# A minibinder against a Sphingomonadales single-stranded DNA endonuclease

A tyrosine, set in a loop beside a proline, was the most distinctive residue of the site on this target, a single-stranded DNA endonuclease from Sphingomonadales. The starting design, a helical minibinder of 92 residues, approached it from several sides. All structures and binding effects described here were predicted rather than measured.

Target sequence: MILLEPQHKEALRANSLARRSAQEEGRREPDCVPVVKFFNPVGAATWLATELDDDGDTLFGLADLGFGCPELGSFSLMEIESVRLPYGLRIERDIGFEGLFPLSAWANAARIAGSIIDAQFVIADIVRSTSPTPSEAPASDENPPETNDNSDG

Starting binder: SEAREELRRELEEKLPALREMLEFVEENGEGDEEDREIRAFLEYLIDIPLRILAAVEDEETVEFLAKVFRNMSQRDPDYLRRLLERMREAKR

Here is the predicted structure of the unmutated complex.
């Protein structure tokens, strides 16, 4: 299967540009929702990606190679495409994937749970327990993960 | 509950193919570390939804996990069958 369709590349690139623009303007960087998930169909390895660099290959997101060490960082599309699995299998994109939460929430949940797969069971509870009461509270801490440029200095 | 119905439906659609994949690996694997890891992973995918349904969890938890199960195995009801067929073709 093709791991990145044009619409995925477009969304991943837009996120990369938004982060770069925010950095250049001194604004708070967006906490993007993962656009795509890659997975080993016969193993625990999982990747969530939010950004794609100008080279068309370097992705940024959360990687869990199945050894209990989920990490934020960069990873190569070509390396993932090159993986050969037993029985003629390859790494695949999860067609039904919905990112649901910001990447930082995924990273925190995966760190606590020990894997991206297990994080899916607990992420809603973790997000709920680290947020103040949502119904009447001010918007700055509870709703958007981003805040406008709050200069303390 | 609609969330329990959804999880049960996902399980009914996917469990037979997952069990056949597990059986295929048991019959056709070389018994090395890689095959043991594949079996362990397939057993994990089978076990999670069964434990949720058996444990009588609250509806919010069931709803979340039904959504997670769909994300782990794609929404295509025939995906696991096609995957199994590809595995079978590779061994021929």
């Amino acid at each position: 299967m093709i791991l990145l369709e044009p619409q995925h590349k477009e969304a991943l690139r837009a996120n990369s540009l938004a982060r770069r623009s925010a950095q250049e303007e001194g604004r708070r960087e967006p906490d993007c929702v993962p656009v795509v998930k890659f997975f080993n169909p016969v193993g625990a390895a999982t990747w969530l990606a939010t950004e794609l660099d100008d080279d068309g290959d370097t992705l940024f997101g959360l990687a869990d190679l199945g050894f209990g060490c989920p990490e934020l960082g960069s990873f190569s599309l070509m390396e993932i495409e090159s993986v050969r699995l037993p029985y003629g299998l390859r790494i695949e994109r999860d067609i039904g994937f919905e990112g649901l939460f910001p990447l930082s929430a995924w990273a925190n949940a995966a760190r606590i749970a020990g894997s991206i797969i297990d994080a899916q069971f607990v992420i809603a509870d973790i997000v709920r327990s680290t947020s103040p009461t949502p119904s009447e509270a001010p918007a700055s801490d509870e709703n958007p993960p981003e805040t406008n440029d709050n200069s303390d200095g | 509950s609609e969330a329990r119905e959804e999880l049960r439906r996902e399980l009914e659609e996917k469990l037979p193919a997952l069990r056949e994949m597990l059986e295929f690996v048991e019959e056709n694997g070389e018994g090395d570390e890689e095959d043991r890891e594949i079996r362990a992973f397939l057993e994990y995918l089978i076990d999670i939804p069964l434990r949720i349904l058996a444990a009588v969890e609250d509806e919010e938890t069931v709803e979340f996990l039904a959504k997670v199960f769909r994300n782990m195995s794609q929404r295509d009801p025939d995906y696991l069958r096609r995957l199994l067929e590809r595995m079978r073709e590779a061994k021929r």

Binder helices 1, 2 and 4 surrounded that tyrosine, Y87. Helix 2 also covered target V42 and I117, helix 3 lay against target F121, and helix 4 reached target E92. Every change below was made in the binder, and each variant was compared with its parent, the best design at that point.

## Helices 2 and 4 against the target loops

The modeling suggested that F41->W/I48->A/L83->P loosened binding, and it gave no reliable pose. In the parent, F41 had covered target V42, G43, A44 and I117, I48 had touched target F121, and L83 had rested on target P41 and L89. Tryptophan adds bulk, alanine removes it and proline disrupts helices, so any could have contributed. The variant was dropped.

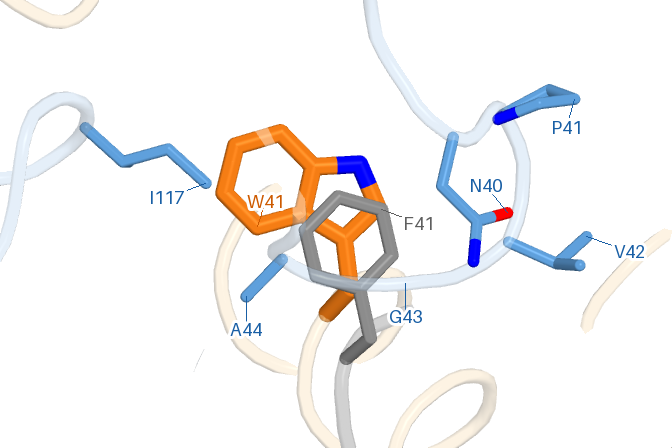
F41->W overlaid on the parent's pose near target V42, G43, A44 and I117, with the old side chain gray, the new one orange and target residues blue. Each close-up shows one of several predicted models, with close polar atoms joined by dashes; the text counts only contacts that most of the models share.

Y79->R was predicted to impair binding greatly and was discarded. The tyrosine had packed against target E92 and hydrogen-bonded to it. Arginine could in principle pair with a glutamate, but no dependable complex emerged, suggesting that the rigid ring and its hydroxyl mattered more than charge.

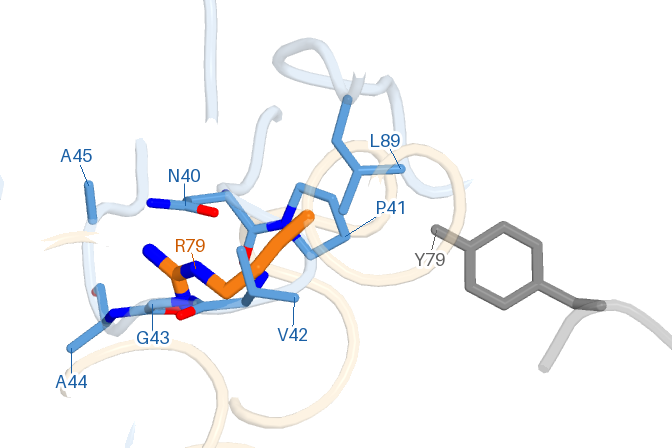
Y79->R overlaid on the parent's pose near target P41, V42 and L89.

With R86->F, predicted binding was far looser and the pose uncertain, so the parent stood. R86 had formed a salt bridge with target E92. Phenylalanine cannot do so, and probably left that carboxylate less well satisfied.

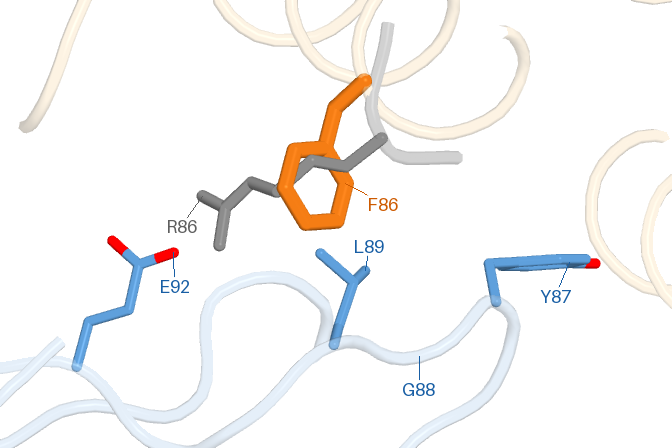
R86->F beside target Y87, L89 and E92.

## Around target P86 and E92

The modeled complex suggested that E34->D tightened binding greatly, and this variant became the parent. Both acids packed on target P86, while binder F64 lost contact with target I123 and binder R75 with target G96. A shorter, less flexible side chain may have sat more easily against the proline, but the contacts did not explain the gain.

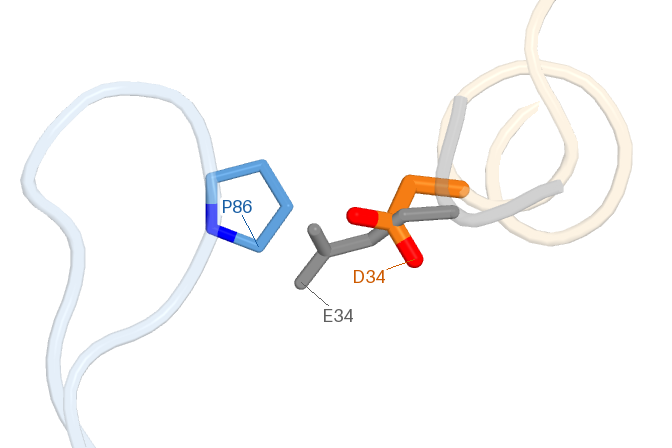
E34->D beside target P86.

Y79->F deserved attention because it was computed to weaken binding severely, leaving no trustworthy pose. Y79 had packed on target F39 and E92 and hydrogen-bonded to the latter. Since only the hydroxyl was removed, that bond was the likeliest explanation, and tyrosine was retained.

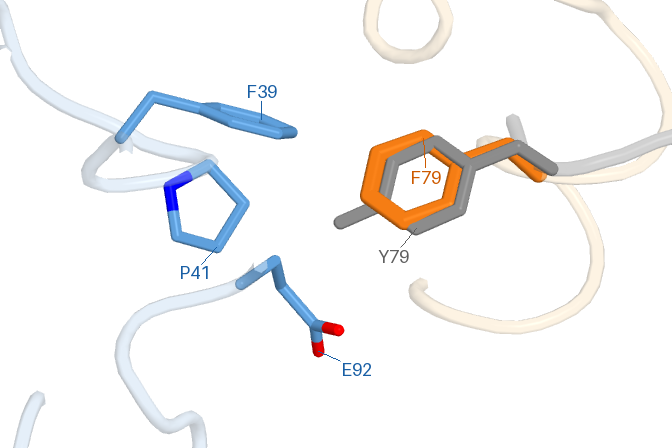
Y79->F beside target F39, P41 and E92.

For I38->M/F41->I, the prediction was much looser binding than the parent's. M38 kept target P86 and Y87 but lost V42, while I41 touched target V42 and P86 and gave up G43, A44 and I117. The binder shifted, gaining contacts with target Y87 but losing helix 2's packing on target F121 and the hydrogen bond from binder Y44 to target D118. Isoleucine may have lacked the ring's reach, although the changes were not separated. Neither was kept.

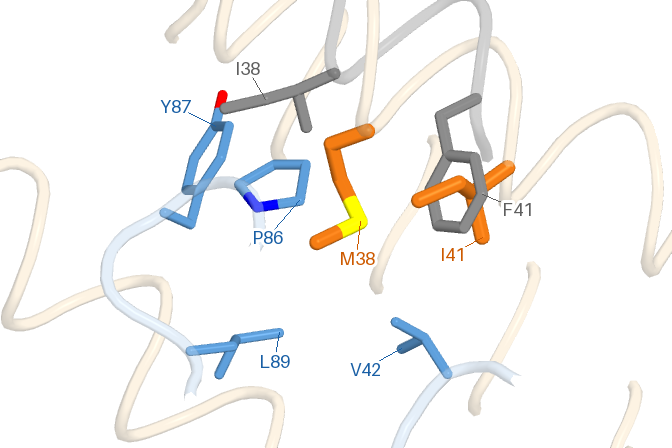
I38->M/F41->I near target V42, P86, Y87 and L89, with the parent overlaid on the new pose.

## The loop patches and their flanks

Modeling indicated that D34->E/Q74->M/D78->P greatly loosened binding, without settling on a pose, and the variant was rejected. It undid the favorable aspartate beside target P86 and replaced a glutamine that had packed on target F39. D78 had no stable target contact, but proline there could have disturbed helix 4.

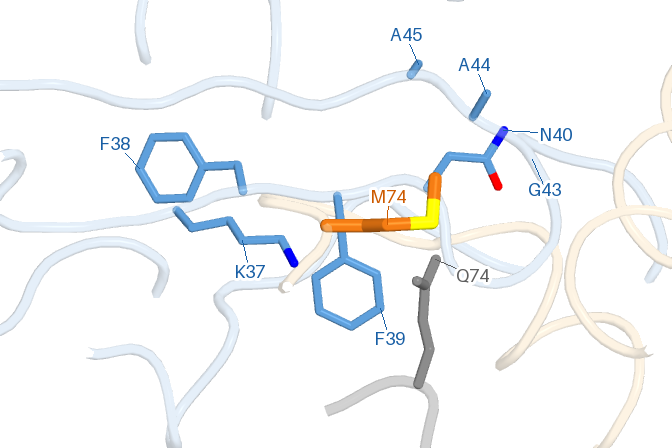
Q74->M overlaid on the parent's pose near target K37, F39 and N40.

D35->L/F69->V/L83->Y was expected to impair binding sharply and was set aside. Leucine could not reproduce D35's hydrogen bond to target Y87, valine shortened a side chain that had touched target F121, and tyrosine might have crowded target P41 and L89. Without a credible pose, these explanations remained conjecture.

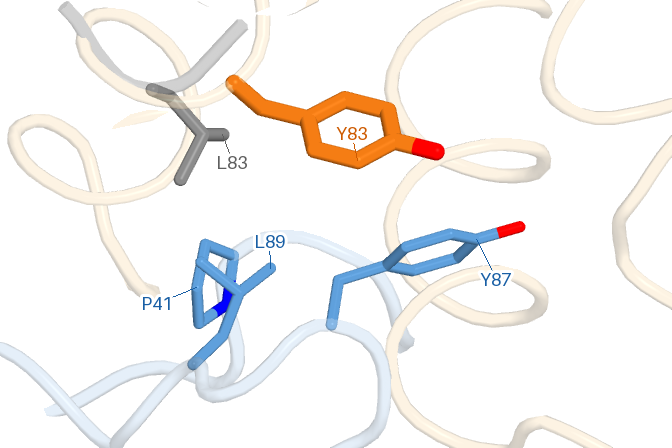
L83->Y overlaid on the parent's pose near target P41, Y87 and L89.

With N28->Y/I38->L/Y79->F, the binder was predicted to be far looser and could not be placed reliably, so nothing was adopted. N28 had only grazed target Y87, whereas I38 had packed on target V42, P86 and Y87. Removing the Y79 hydroxyl had already been damaging alone, so little could be inferred about the other changes.

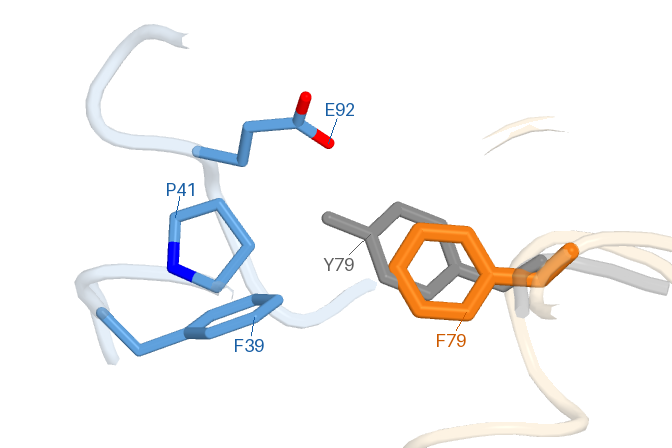
Y79->F overlaid on the parent's pose near target F39, P41 and E92.

The calculations suggested that F41->M/V68->P/N71->E weakened binding greatly, again with an unresolved pose, and the parent remained. Methionine removed the ring covering target V42 to A44 and I117. Proline threatened helix 3 where V68 had met target Q120, and glutamate put a negative charge where N71 had brushed the acidic target D94.

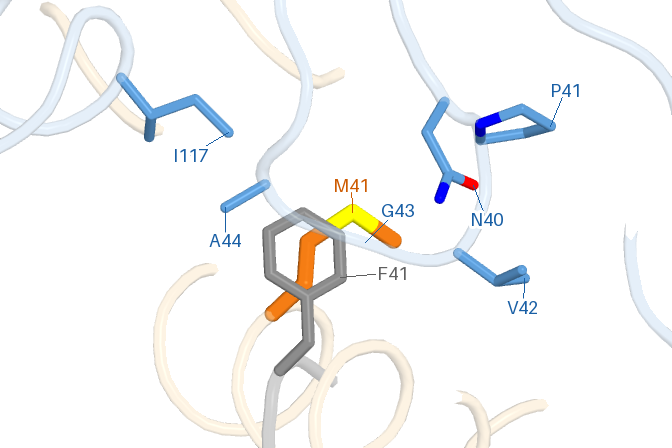
F41->M overlaid on the parent's pose near target V42, G43, A44 and I117.

I38->Y/N71->K/K91->L was predicted to impair binding and was not kept. K71 gained a salt bridge with target E98 and packing on target L100, and L91 still touched target Y87. Y38, however, kept only target V42, losing P86 and Y87, while binder D34, D35 and F41 lost contacts with the same patch. The larger ring may have disturbed helix 2 enough to outweigh the new ion pair.

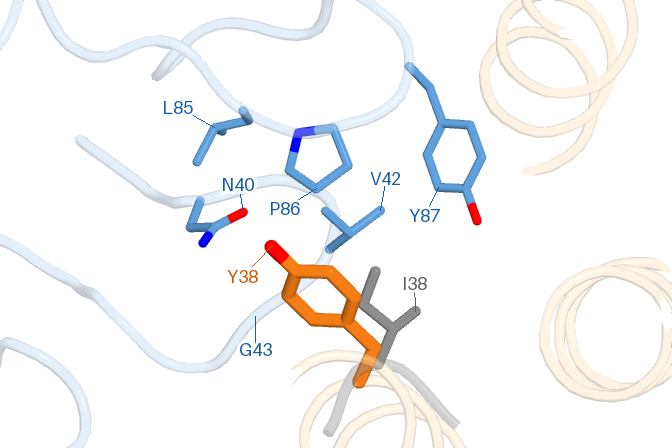
I38->Y near target V42, P86 and Y87.

## The faces of helices 3 and 4

With F64->I/N71->S, predicted binding was tighter, and both changes were carried forward. I64 kept target A124 but released F101. Where asparagine had made only glancing contact, S71 hydrogen-bonded to the backbone of target E98 and packed on L100, and binder R51 also reached target F121. Smaller side chains may have let helix 3 settle better, though neither change could be credited alone.

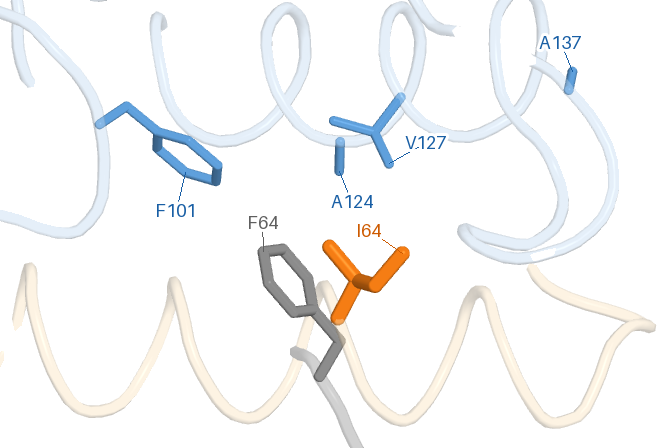
F64->I near target F101, A124 and V127.

The modeled complex suggested that Y79->F/M87->F loosened binding greatly, and it was discarded. Binder F87 added target V42 and L89 to the methionine's contact with target Y87. F79 packed on target F39, P41 and E92 but had no hydrogen bond to E92. Broader hydrophobic contact apparently could not replace that bond.

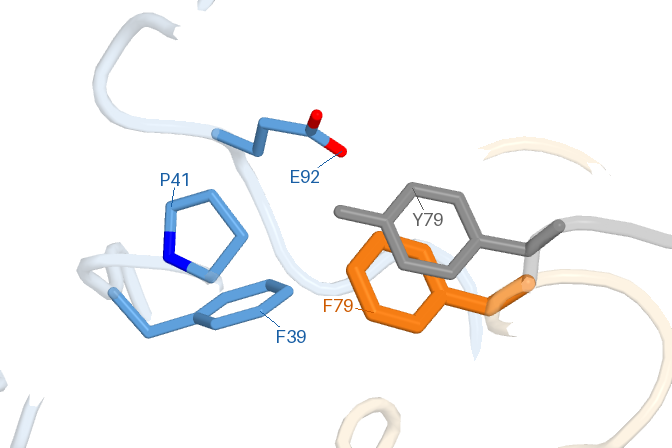
Y79->F beside target F39, P41 and E92.

S71->L/M72->W/M87->Y was computed to impair binding severely, yielded no convincing pose and was abandoned. S71 had bonded to the backbone of target E98, M72 had packed on target W106 with a backbone hydrogen bond to target K37, and M87 had touched target Y87. Each replacement was bulkier, making crowding a plausible cause.

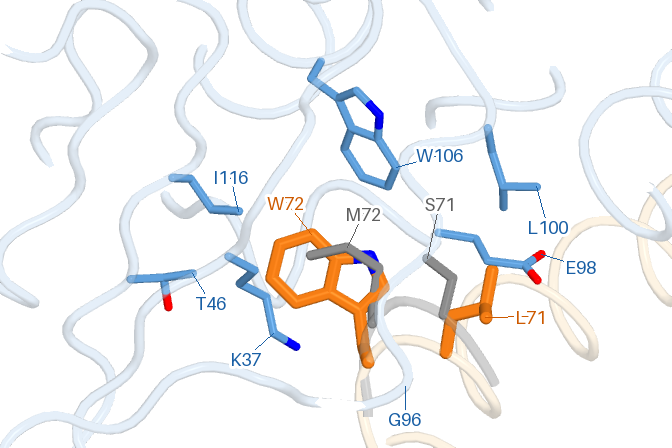
S71->L/M72->W near target K37, E98, L100 and W106.

For L65->F/L83->R/A90->R, the prediction was far looser binding, so the parent stayed. F65 touched target F121 instead of A124, R83 kept target P41 and L89 while adding a salt bridge to E92, and R90 extended from target Y87 to G88. Meanwhile binder D34 lost target P86, Y79 lost target F39 and R86 lost target L89. The additions may have come at the expense of better-fitted packing.

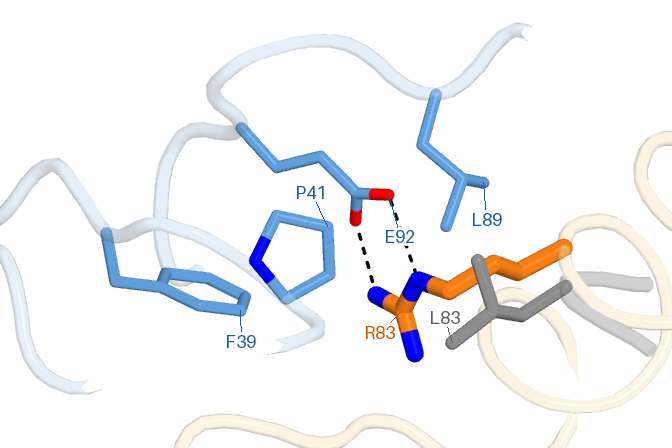
L83->R near target F39, P41, L89 and E92.

## The periphery of the interface

Modeling suggested that E10->Q tightened binding, and it was adopted. Neither side chain held a target contact. Elsewhere, binder E60, S71 and M87 gained packing on target R128, E98 and V42, respectively, and binder R51 left target F121. Removing a negative charge might suit an acidic target, but the effect was indirect and its cause unclear.

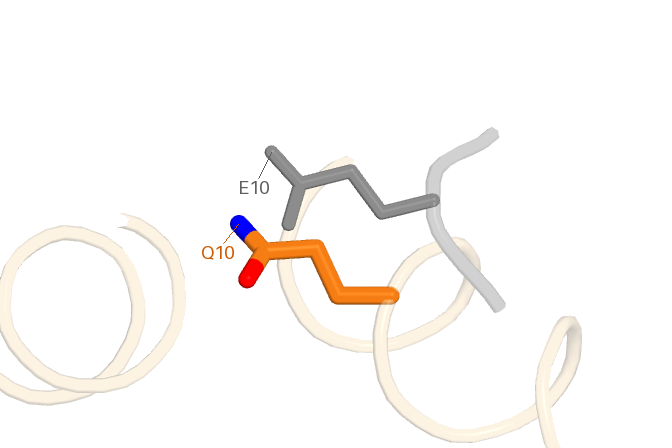
E10->Q, with no target residue close enough to be drawn.

I48->V/V62->A/Q74->H was predicted to improve binding and was carried forward. V48 gave up the isoleucine's contact with target F121, and position 62 remained out of contact. H74 preserved the hydrogen bond to target K37 and packing on F39 while adding target D94. A polar ring plausibly suited this mixed surface, but its contribution was not isolated.

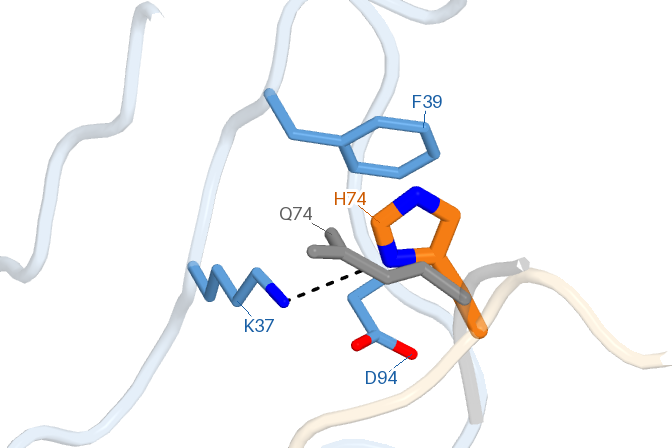
Q74->H beside target K37, F39 and D94.

## What the target asks of a binder

The best design overall carried E10->Q/E34->D/I48->V/V62->A/F64->I/N71->S/Q74->H. It had a confidently modeled interface and was predicted to bind far more tightly than the starting design.

Final binder: SEAREELRRQLEEKLPALREMLEFVEENGEGDEDDREIRAFLEYLIDVPLRILAAVEDEETAEILAKVFRSMSHRDPDYLRRLLERMREAKR

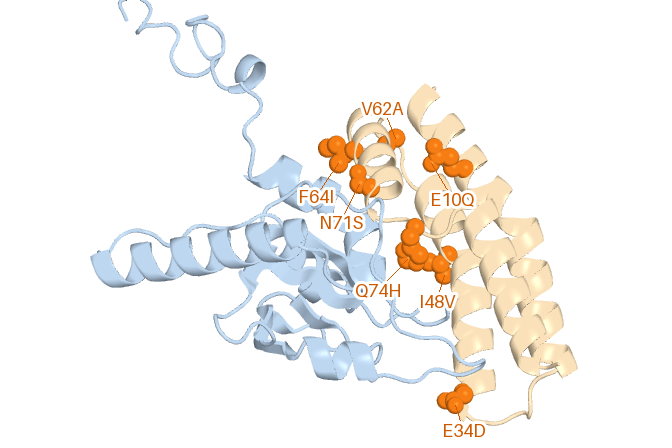
The final complex, with the target pale blue, the binder pale orange and side chains differing from the start shown as orange spheres.

The predictions most clearly favored tyrosine at binder position 79 and arginine at 86, both engaging target E92, and aspartate over glutamate at 34, beside target P86. Glutamine was also preferred to glutamate at 10, outside the interface.

Support for other positions came from combined changes and modeled contacts. It favored hydrophobic I38, F41, L83 and M87 against the target loops bearing V42 and Y87, with F41 also reaching target I117. On helix 3, it favored compact I64 and S71, along with M72 against target W106. In the following loop, a polar ring at 74 suited target K37, F39 and D94. Binder Y44 bonded to target D118, and the acidic D58 and E60 paired with target R128.

The predictions argued against removing the polar partners of E92 and, less directly, against helical prolines and extra bulk in already fitted patches. New salt bridges and broader packing did not compensate in variants that lost established contacts.